# Side-chain swaps in an antibody Fv against a Thalassospira cupin

The target is a cupin domain-containing protein from Thalassospira: MEKPTENHPDHGKPVVDVHDGVKLLDSGVNFVGEQVSYPPGKAKIKSMLATMAPGQKTGWHKHGVPTYGYILEGQITVDYGDAGKTTYHAGEGVLEAMDYWHEGVNDGDVPARVVVVFMGAEGAENVIYKPDAPSD

The starting Fv, with its heavy (HC) and light (LC) chains each numbered sequentially: VH: EVQLVQSGAEVKKPGESLKISCKGSGYTFTDYIIGWVRQMPGKGLEWMGDIFPKTGWTYYSEKFKVQVTISADKSISTAYLQWSSLKASDTAMYYCARKTPYISGWLDYWGQGTLVTVSS VL: DIVMTQTPLSLSVTPGQPASISCRSSQSLVNFFEYNALHWYLQKPGQSPQLLIYEASKRFEGVPDRFSGSGSGTDFTLKISRVEAEDVGVYYCMQAFTPALTFGQGTKVEIK

The two are predicted to dock like this:
């Protein structure tokens, strides 16, 4: 829903209700049933806009911190191994796995764009790459 | 053993069409990207474009996107680089290479190259 | 496009001596996974390029341990601890941070 504008001081514009929003995520539990936990220490948040071309993969990884993903465009299919596989589409929010290895792939026909937020702390590892998985 | 085997050398005249090939073996062809790289005589390497054979998705260098067409026939594990009208400036060595499908992937195995000579 | 600049463009090396090649990018190559999207290739005379080092510092299978890669962000180095006759050729760095791959100009290594 719309936010108030910067030209609000002249009061010629109506005040709009900015709380008519769409819930993207309200959980501490992710797809695999894992309860995520914040790391101790000083917060250090890292966010990126990532682009994955059709056919690209993340490689097997996990996150040392709570990680939120929002699919802005396209789709990403995430393989959680024995815990299953699911596809996230544009408009969906994702609470990423921390203690479960997973791999994302753009198995669609167009580029996927994802906003990723690592809700981390100083010294915590945002991404833990599976040994030998990304290099054959 | 992973191999990329390219079609043989070509001698052409300006204005002629050409399609060269790159056949992959020893791996699942549709799991990897194929990239094309040009090397002009005595010059360095220039990436031209990629294809993902599983979907046919292509991505071109801005320099080359109106000059060549990249395609693949996954039923015979083969990628192609094609010109509709060759120019003398297209004289070069052309390599195909297998690109790992990971973000920020690398070109791990290369074809032997196809020398294309375009002269009147 | 990301510009990759190699120095020097040419080296003459006495066999058994070290060699060092620098590669600089016009922007940071640290990707989403906090790896450097920088790879090194060797093209021996009359041959196709071959992968030496991927992700700045990892040796590809079969590459001798006298080859090492280092650096992060914008500045990268390939080192050969003791150059052998078979190491002659042109060395290229390549960025893969973006889908539009770019190579450095190449560094020709010769034996003197």
């Amino acid at each position: 829903m719309e936010k108030p504008t910067e030209n609000h001081p002249d009061h010629g514009k109506p005040v709009v209700d900015v709380h008519d929003g769409v819930k993207l995520l309200d959980s501490g539990v992710n797809f695999v049933g894992e309860q995520v936990s914040y790391p101790p220490g000083k917060a250090k948040i890292k966010s990126m806009l990532a682009t994955m071309a059709p056919g690209q993969k993340t490689g097997w990884h996990k996150h040392g911190v709570p990680t939120y993903g929002y699919i802005l465009e396209g789709q990403i299919t995430v393989d959680y191994g024995d815990a299953g596989k699911t596809t996230y589409h544009a408009g969906e929010g994702v609470l990423e796995a921390m203690d479960y290895w997973h791999e994302g792939v753009n198995d669609g026909d167009v580029p996927a764009r994802v906003v990723v937020v690592f809700m981390g702390a100083e010294g915590a590892e945002n991404v833990i790459y599976k040994p030998d998985a990304p290099s054959d | 053993e992973v191999q990329l085997v390219q079609s043989g050398a070509e001698v052409k005249k300006p204005g002629e069409s050409l399609k060269i090939s790159c056949k992959g073996s020893g791996y699942t062809f549709t799991d990897y990207i194929i990239g094309w790289v040009r090397q002009m005589p005595g010059k360095g390497l220039e990436w031209m474009g990629d294809i993902f054979p599983k979907t046919g998705w292509t991505y071109y260098s801005e320099k080359f996107k109106v000059q060549v067409t990249i395609s693949a026939d996954k039923s015979i594990s083969t990628a192609y680089l094609q010109w509709s009208s060759l120019k003398a400036s297209d004289t070069a060595m052309y390599y195909c290479a297998r690109k790992t499908p990971y973000i920020s992937g690398w070109l791990d195995y290369w074809g032997q190259g196809t020398l294309v000579t375009v002269s009147s | 496009d990301i510009v990759m600049t190699q120095t020097p463009l040419s080296l003459s090396v006495t066999p058994g001596q070290p060699a060092s090649i620098s590669c600089r990018s016009s922007q940071s190559l640290v990707n989403f996974f906090e790896y450097n999207a920088l790879h090194w290739y060797l093209q021996k005379p009359g041959q196709s390029p071959q992968l030496l080092i991927y992700e700045a510092s990892k040796r590809f299978e079969g590459v001798p341990d006298r080859f090492s890669g280092s650096g992060s962000g914008t500045d990268f180095t390939l080192k050969i601890s003791r150059v052998e006759a078979e190491d002659v050729g042109v060395y290229y760095c390549m960025q893969a941070f973006t889908p539009a791959l770019t190579f450095g100009q190449g560094t020709k290594v010769e034996i003197k």

All structures and effects on binding described here are predicted by computation, and none has been measured.

## The light chain's CDR-L1

The first variant, LC F33→E, scores far below the starting design, which stays as the baseline. The phenylalanine rests against target T58, H61 and V127. With glutamate there, the complex cannot be modelled reliably, so there are no new contacts to inspect. A likely reason is that a carboxylate is costly to strip of water and gets little in return from this partly nonpolar spot.

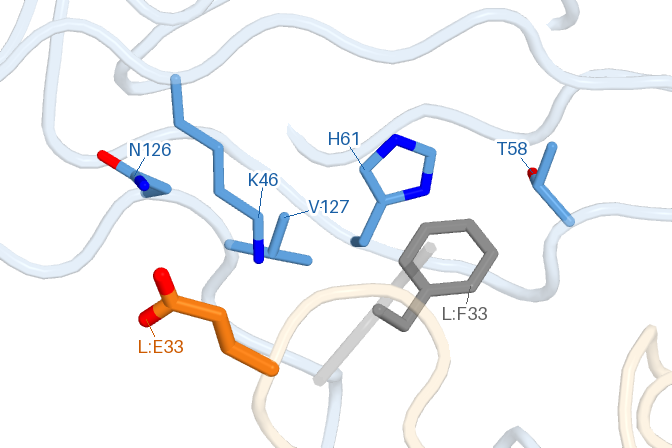
LC F33→E, overlaid on the baseline's pose, with the old side chain in gray, the new one in orange and target K46, T58, H61, N126 and V127 in blue. Only one of the repeated predictions is pictured each time, with dashes for its possible hydrogen bonds; the text goes by what most predictions agree on, which may be fewer bonds.

Next door, LC E34→K is also predicted to be very harmful. The glutamate forms a salt bridge with target K46, and the lysine variant has no dependable docked arrangement. Reversing the charge presumably turns an attraction into a repulsion between neighboring lysines.

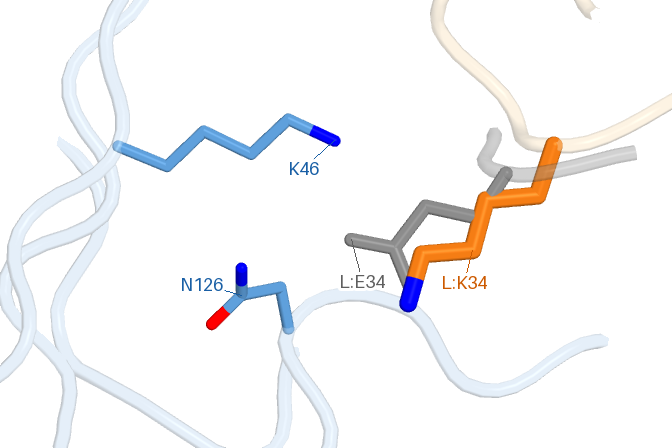
LC E34→K beside target K46 and N126.

LC F32→Y is predicted to be harmless, scoring about level with the baseline, and is not kept. The phenylalanine lies on a hydrophobic patch of the target's strands, made of M48, A50, V116 and F118. Tyrosine holds on to V116 and F118 but leaves M48 and A50. The patch seems to accept either ring, with no evident use for the hydroxyl.

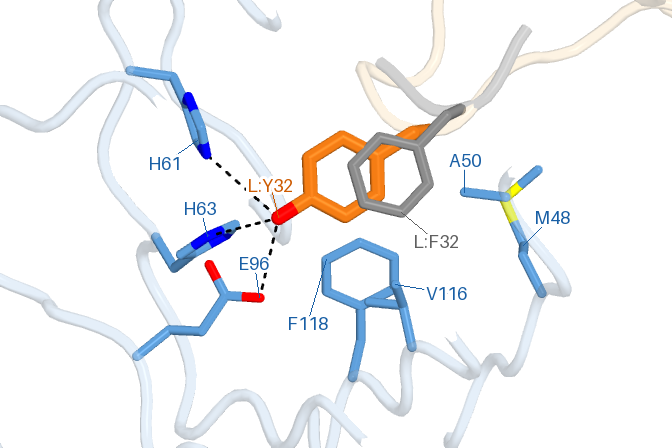
LC F32→Y among target residues including M48, A50, V116 and F118.

LC F33→V scores above the baseline and takes its place. Valine keeps the contact with target T58 and gives up H61 and V127. Its neighbors adjust as well: HC I103 now reaches target Q56 and K57, while LC F32 trades target F118 for M52. A smaller side chain may let the surrounding loops settle better, and unlike glutamate, valine brings no charge to bury. A residue can touch less of the target while the design as a whole improves.

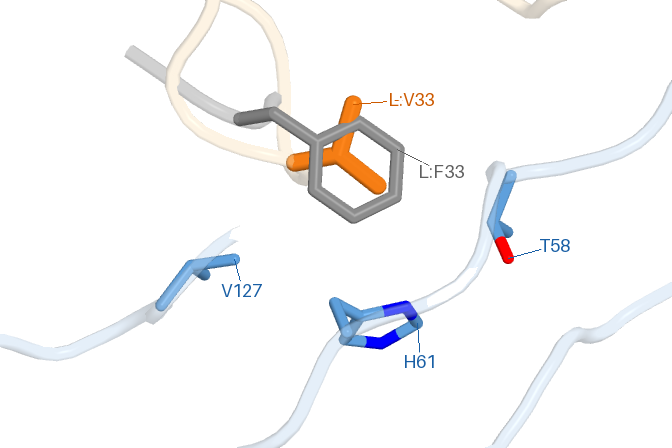
LC F33→V with target T58, H61 and V127.

## The heavy chain's CDR-H2

HC F52→V makes little predicted difference, so phenylalanine stays. The ring covers P54 and G55 in a target loop, whereas valine meets only P54. Nonpolar contact with the proline may be most of what this position supplies.

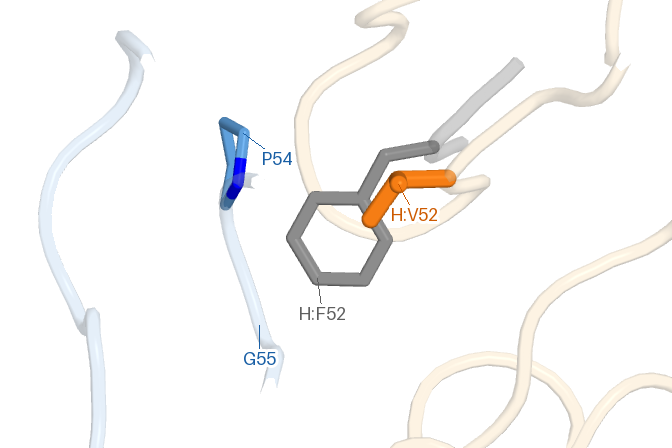
HC F52→V facing target P54 and G55.

HC W57→V is predicted to be harmful. Tryptophan spreads over target A53, P54 and P111, bridging neighboring loops, while valine loses that footing and only grazes target D109. Proline rings stack well against aromatic faces, and a short, branched side chain probably cannot span the gap between these prolines.

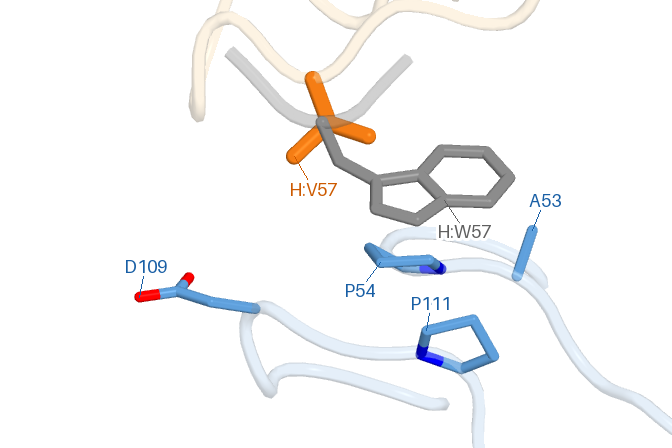
HC W57→V near target A53, P54, D109 and P111.

## The flanks of CDR-L1

LC Y35→R is predicted to be helpful, and it joins LC V33 in the baseline. Both the old and the new side chain lie against target Y129, so the contacts do not explain the gain. Arginine can make a cation–π interaction with a tyrosine ring, but the benefit could just as well come from replacing a bulky aromatic group with something more polar.

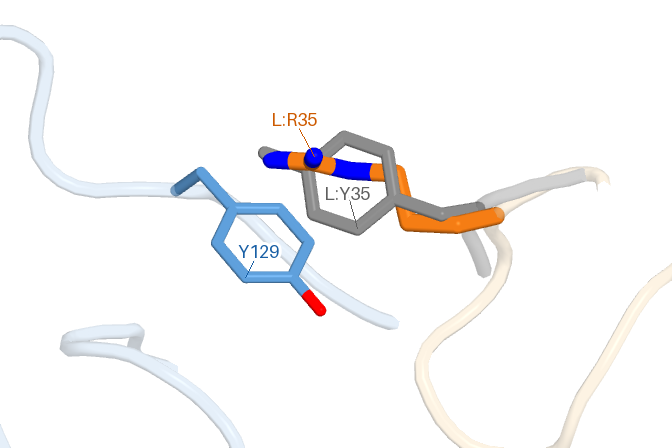
LC Y35→R next to target Y129.

With LC N31→I, the design scores far below the baseline. Either residue only brushes target M48, and the visible changes are elsewhere. LC V33 gains contact with target Y129, LC R35 gains a hydrogen bond to it, and HC I103 loses target Q56. These shifts do not account for so large a drop. Asparagine may help CDR-L1 hold a shape that a β-branched, hydrophobic residue disturbs, though that is conjecture.

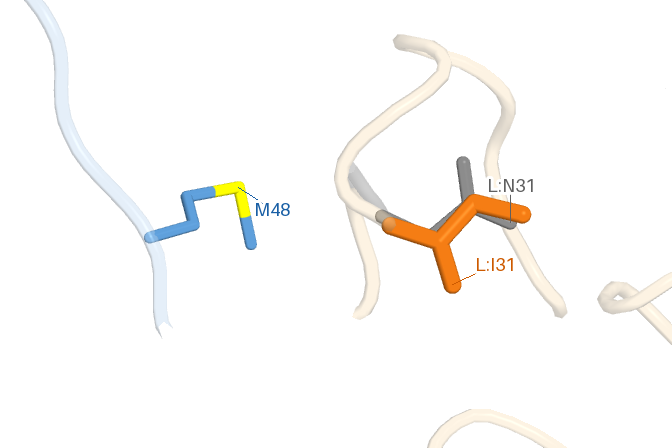
LC N31→I alongside target M48.

## Across CDR-H2 and CDR-H3

HC W57→Y comes out about even with the baseline and is not carried forward. Tyrosine lets go of target A53 but still covers P54 and P111. Farther away, HC I103 loses target T58 and LC E34 loses a hydrogen bond to target N126, at no apparent net cost. Set beside the valine result, this suggests that what matters is a ring able to reach both prolines.

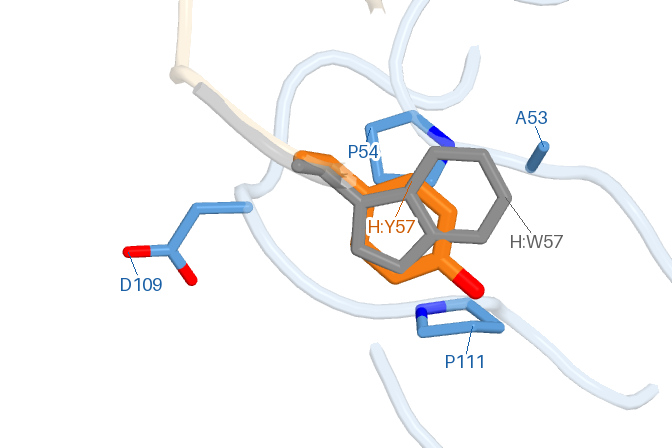
HC W57→Y with target A53, P54, D109 and P111.

At the base of CDR-H3, HC R98→V is predicted to be harmless but brings no gain, and arginine remains. Neither side chain makes lasting contact with the target, which fits the neutral result. That says little about what the arginine might do for the antibody's own stability.

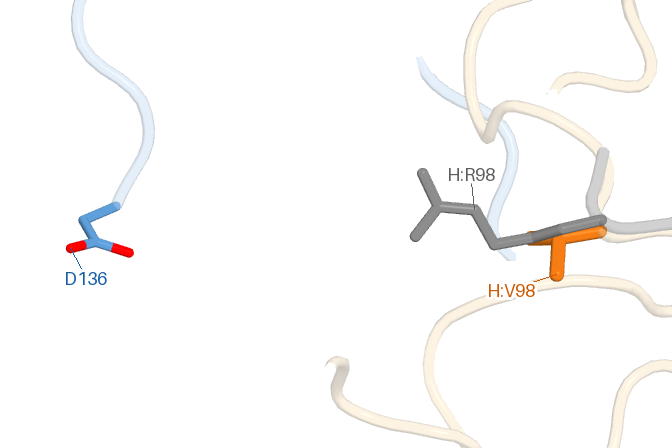
HC R98→V, with target D136 drawn.

HC Y102→F likewise scores level with the baseline, which is unchanged. Both rings sit against target K57 and G59, so the hydroxyl looks dispensable for this contact. The hydrogen bond from LC E34 to target N126 disappears here too, again without a clear penalty, which suggests it contributes little.

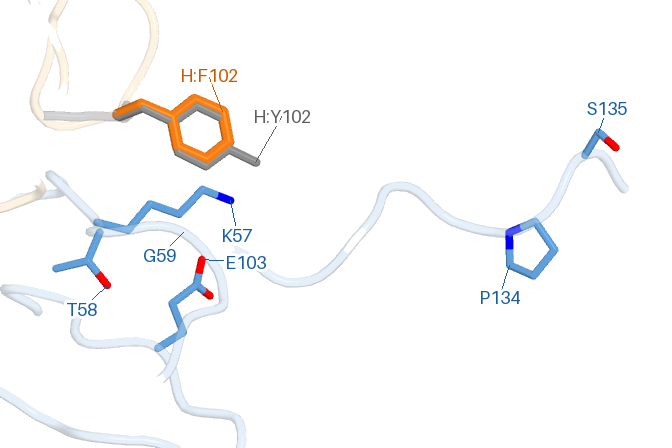
HC Y102→F among target residues including K57, T58 and G59.

## CDR-L3

LC P99→L scores above the baseline and is carried forward. Proline has no consistent contact with the target, but leucine reaches T51 on a target strand. The longer aliphatic side chain probably adds packing at a surface this position had left unused, and threonine's methyl group would suit it. Removing proline also frees the backbone, and this swap cannot separate those effects.

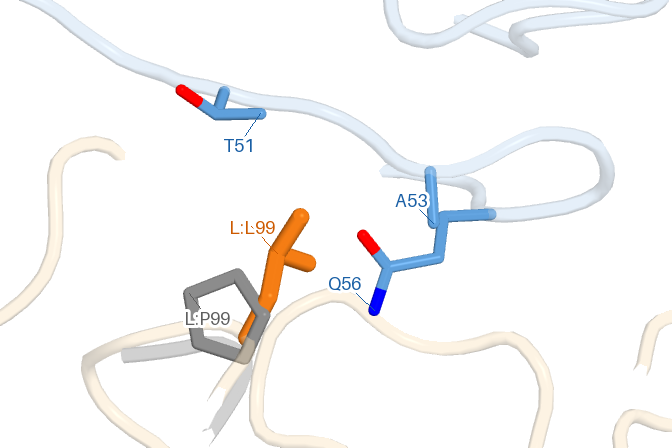
LC P99→L near target T51, A53 and Q56.

## The target's prolines and Y129

HC W57→L is predicted to be strongly harmful. Where tryptophan covers target A53, P54 and P111, leucine retains only P54. The effect spreads, as HC I103 comes off target T58 and LC L99 comes off target T51. Hydrophobicity alone appears insufficient here: valine and leucine both miss P111 and fall behind, while tyrosine reaches it and keeps pace with tryptophan.

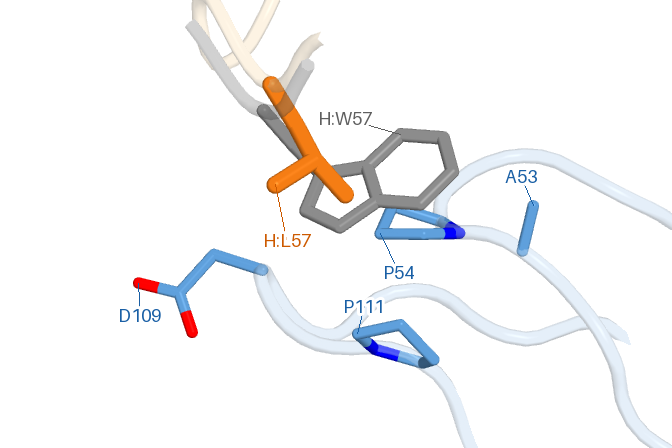
HC W57→L shown with target A53, P54, D109 and P111.

LC R35→N scores about the same as the baseline, so arginine is retained. Asparagine still lies against target Y129 and adds a hydrogen bond to it. Because a small neutral amide does as well as arginine, positive charge seems unnecessary. The earlier gain may owe more to removing tyrosine, or each polar side chain may suit Y129 in its own way.

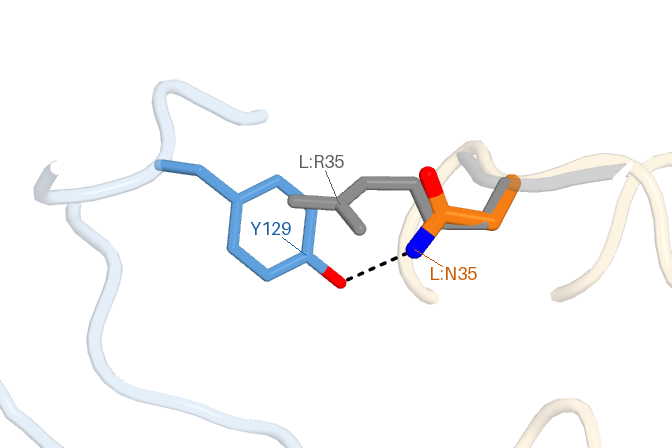
LC R35→N beside target Y129.

## The whole interface

The best design overall combines LC F33→V, LC Y35→R and LC P99→L. It scores far above the starting design, and its interface is modelled with confidence.

Its sequence: VH: EVQLVQSGAEVKKPGESLKISCKGSGYTFTDYIIGWVRQMPGKGLEWMGDIFPKTGWTYYSEKFKVQVTISADKSISTAYLQWSSLKASDTAMYYCARKTPYISGWLDYWGQGTLVTVSS VL: DIVMTQTPLSLSVTPGQPASISCRSSQSLVNFVERNALHWYLQKPGQSPQLLIYEASKRFEGVPDRFSGSGSGTDFTLKISRVEAEDVGVYYCMQAFTLALTFGQGTKVEIK

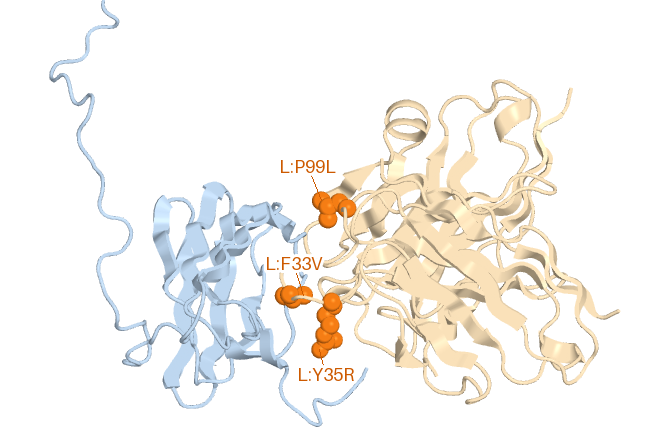
The final complex, with the target in pale blue, the binder in pale orange and the side chains that differ from the start as orange spheres.

On the heavy chain, the predictions favor a close grip on the target's loops. HC P101 and HC I103 make backbone hydrogen bonds with target K57, and the isoleucine also nestles against target M52, Q56 and T58. Neither position is varied, so their importance is inferred from the structure. HC 57 calls for an aromatic side chain, tryptophan or tyrosine, that spans target P54 and P111. HC 52 accepts phenylalanine or valine, and HC 102 accepts tyrosine or phenylalanine.

On the light chain, the predictions favor glutamate at LC 34 opposite target K46, and a small nonpolar residue at LC 33 against target T58. In the final model, that valine also touches target Y129 and forms a backbone hydrogen bond with it. Either phenylalanine or tyrosine serves at LC 32 over the target's hydrophobic strand surface. LC 35 does well with a polar residue, arginine or asparagine, beside target Y129, and LC 99 with a leucine that reaches target T51.

The swaps to avoid, according to the predictions, are a negative charge at LC 33, a positive charge at LC 34, an aliphatic replacement for the ring at HC 57, and isoleucine in place of LC N31, even though that asparagine hardly meets the target.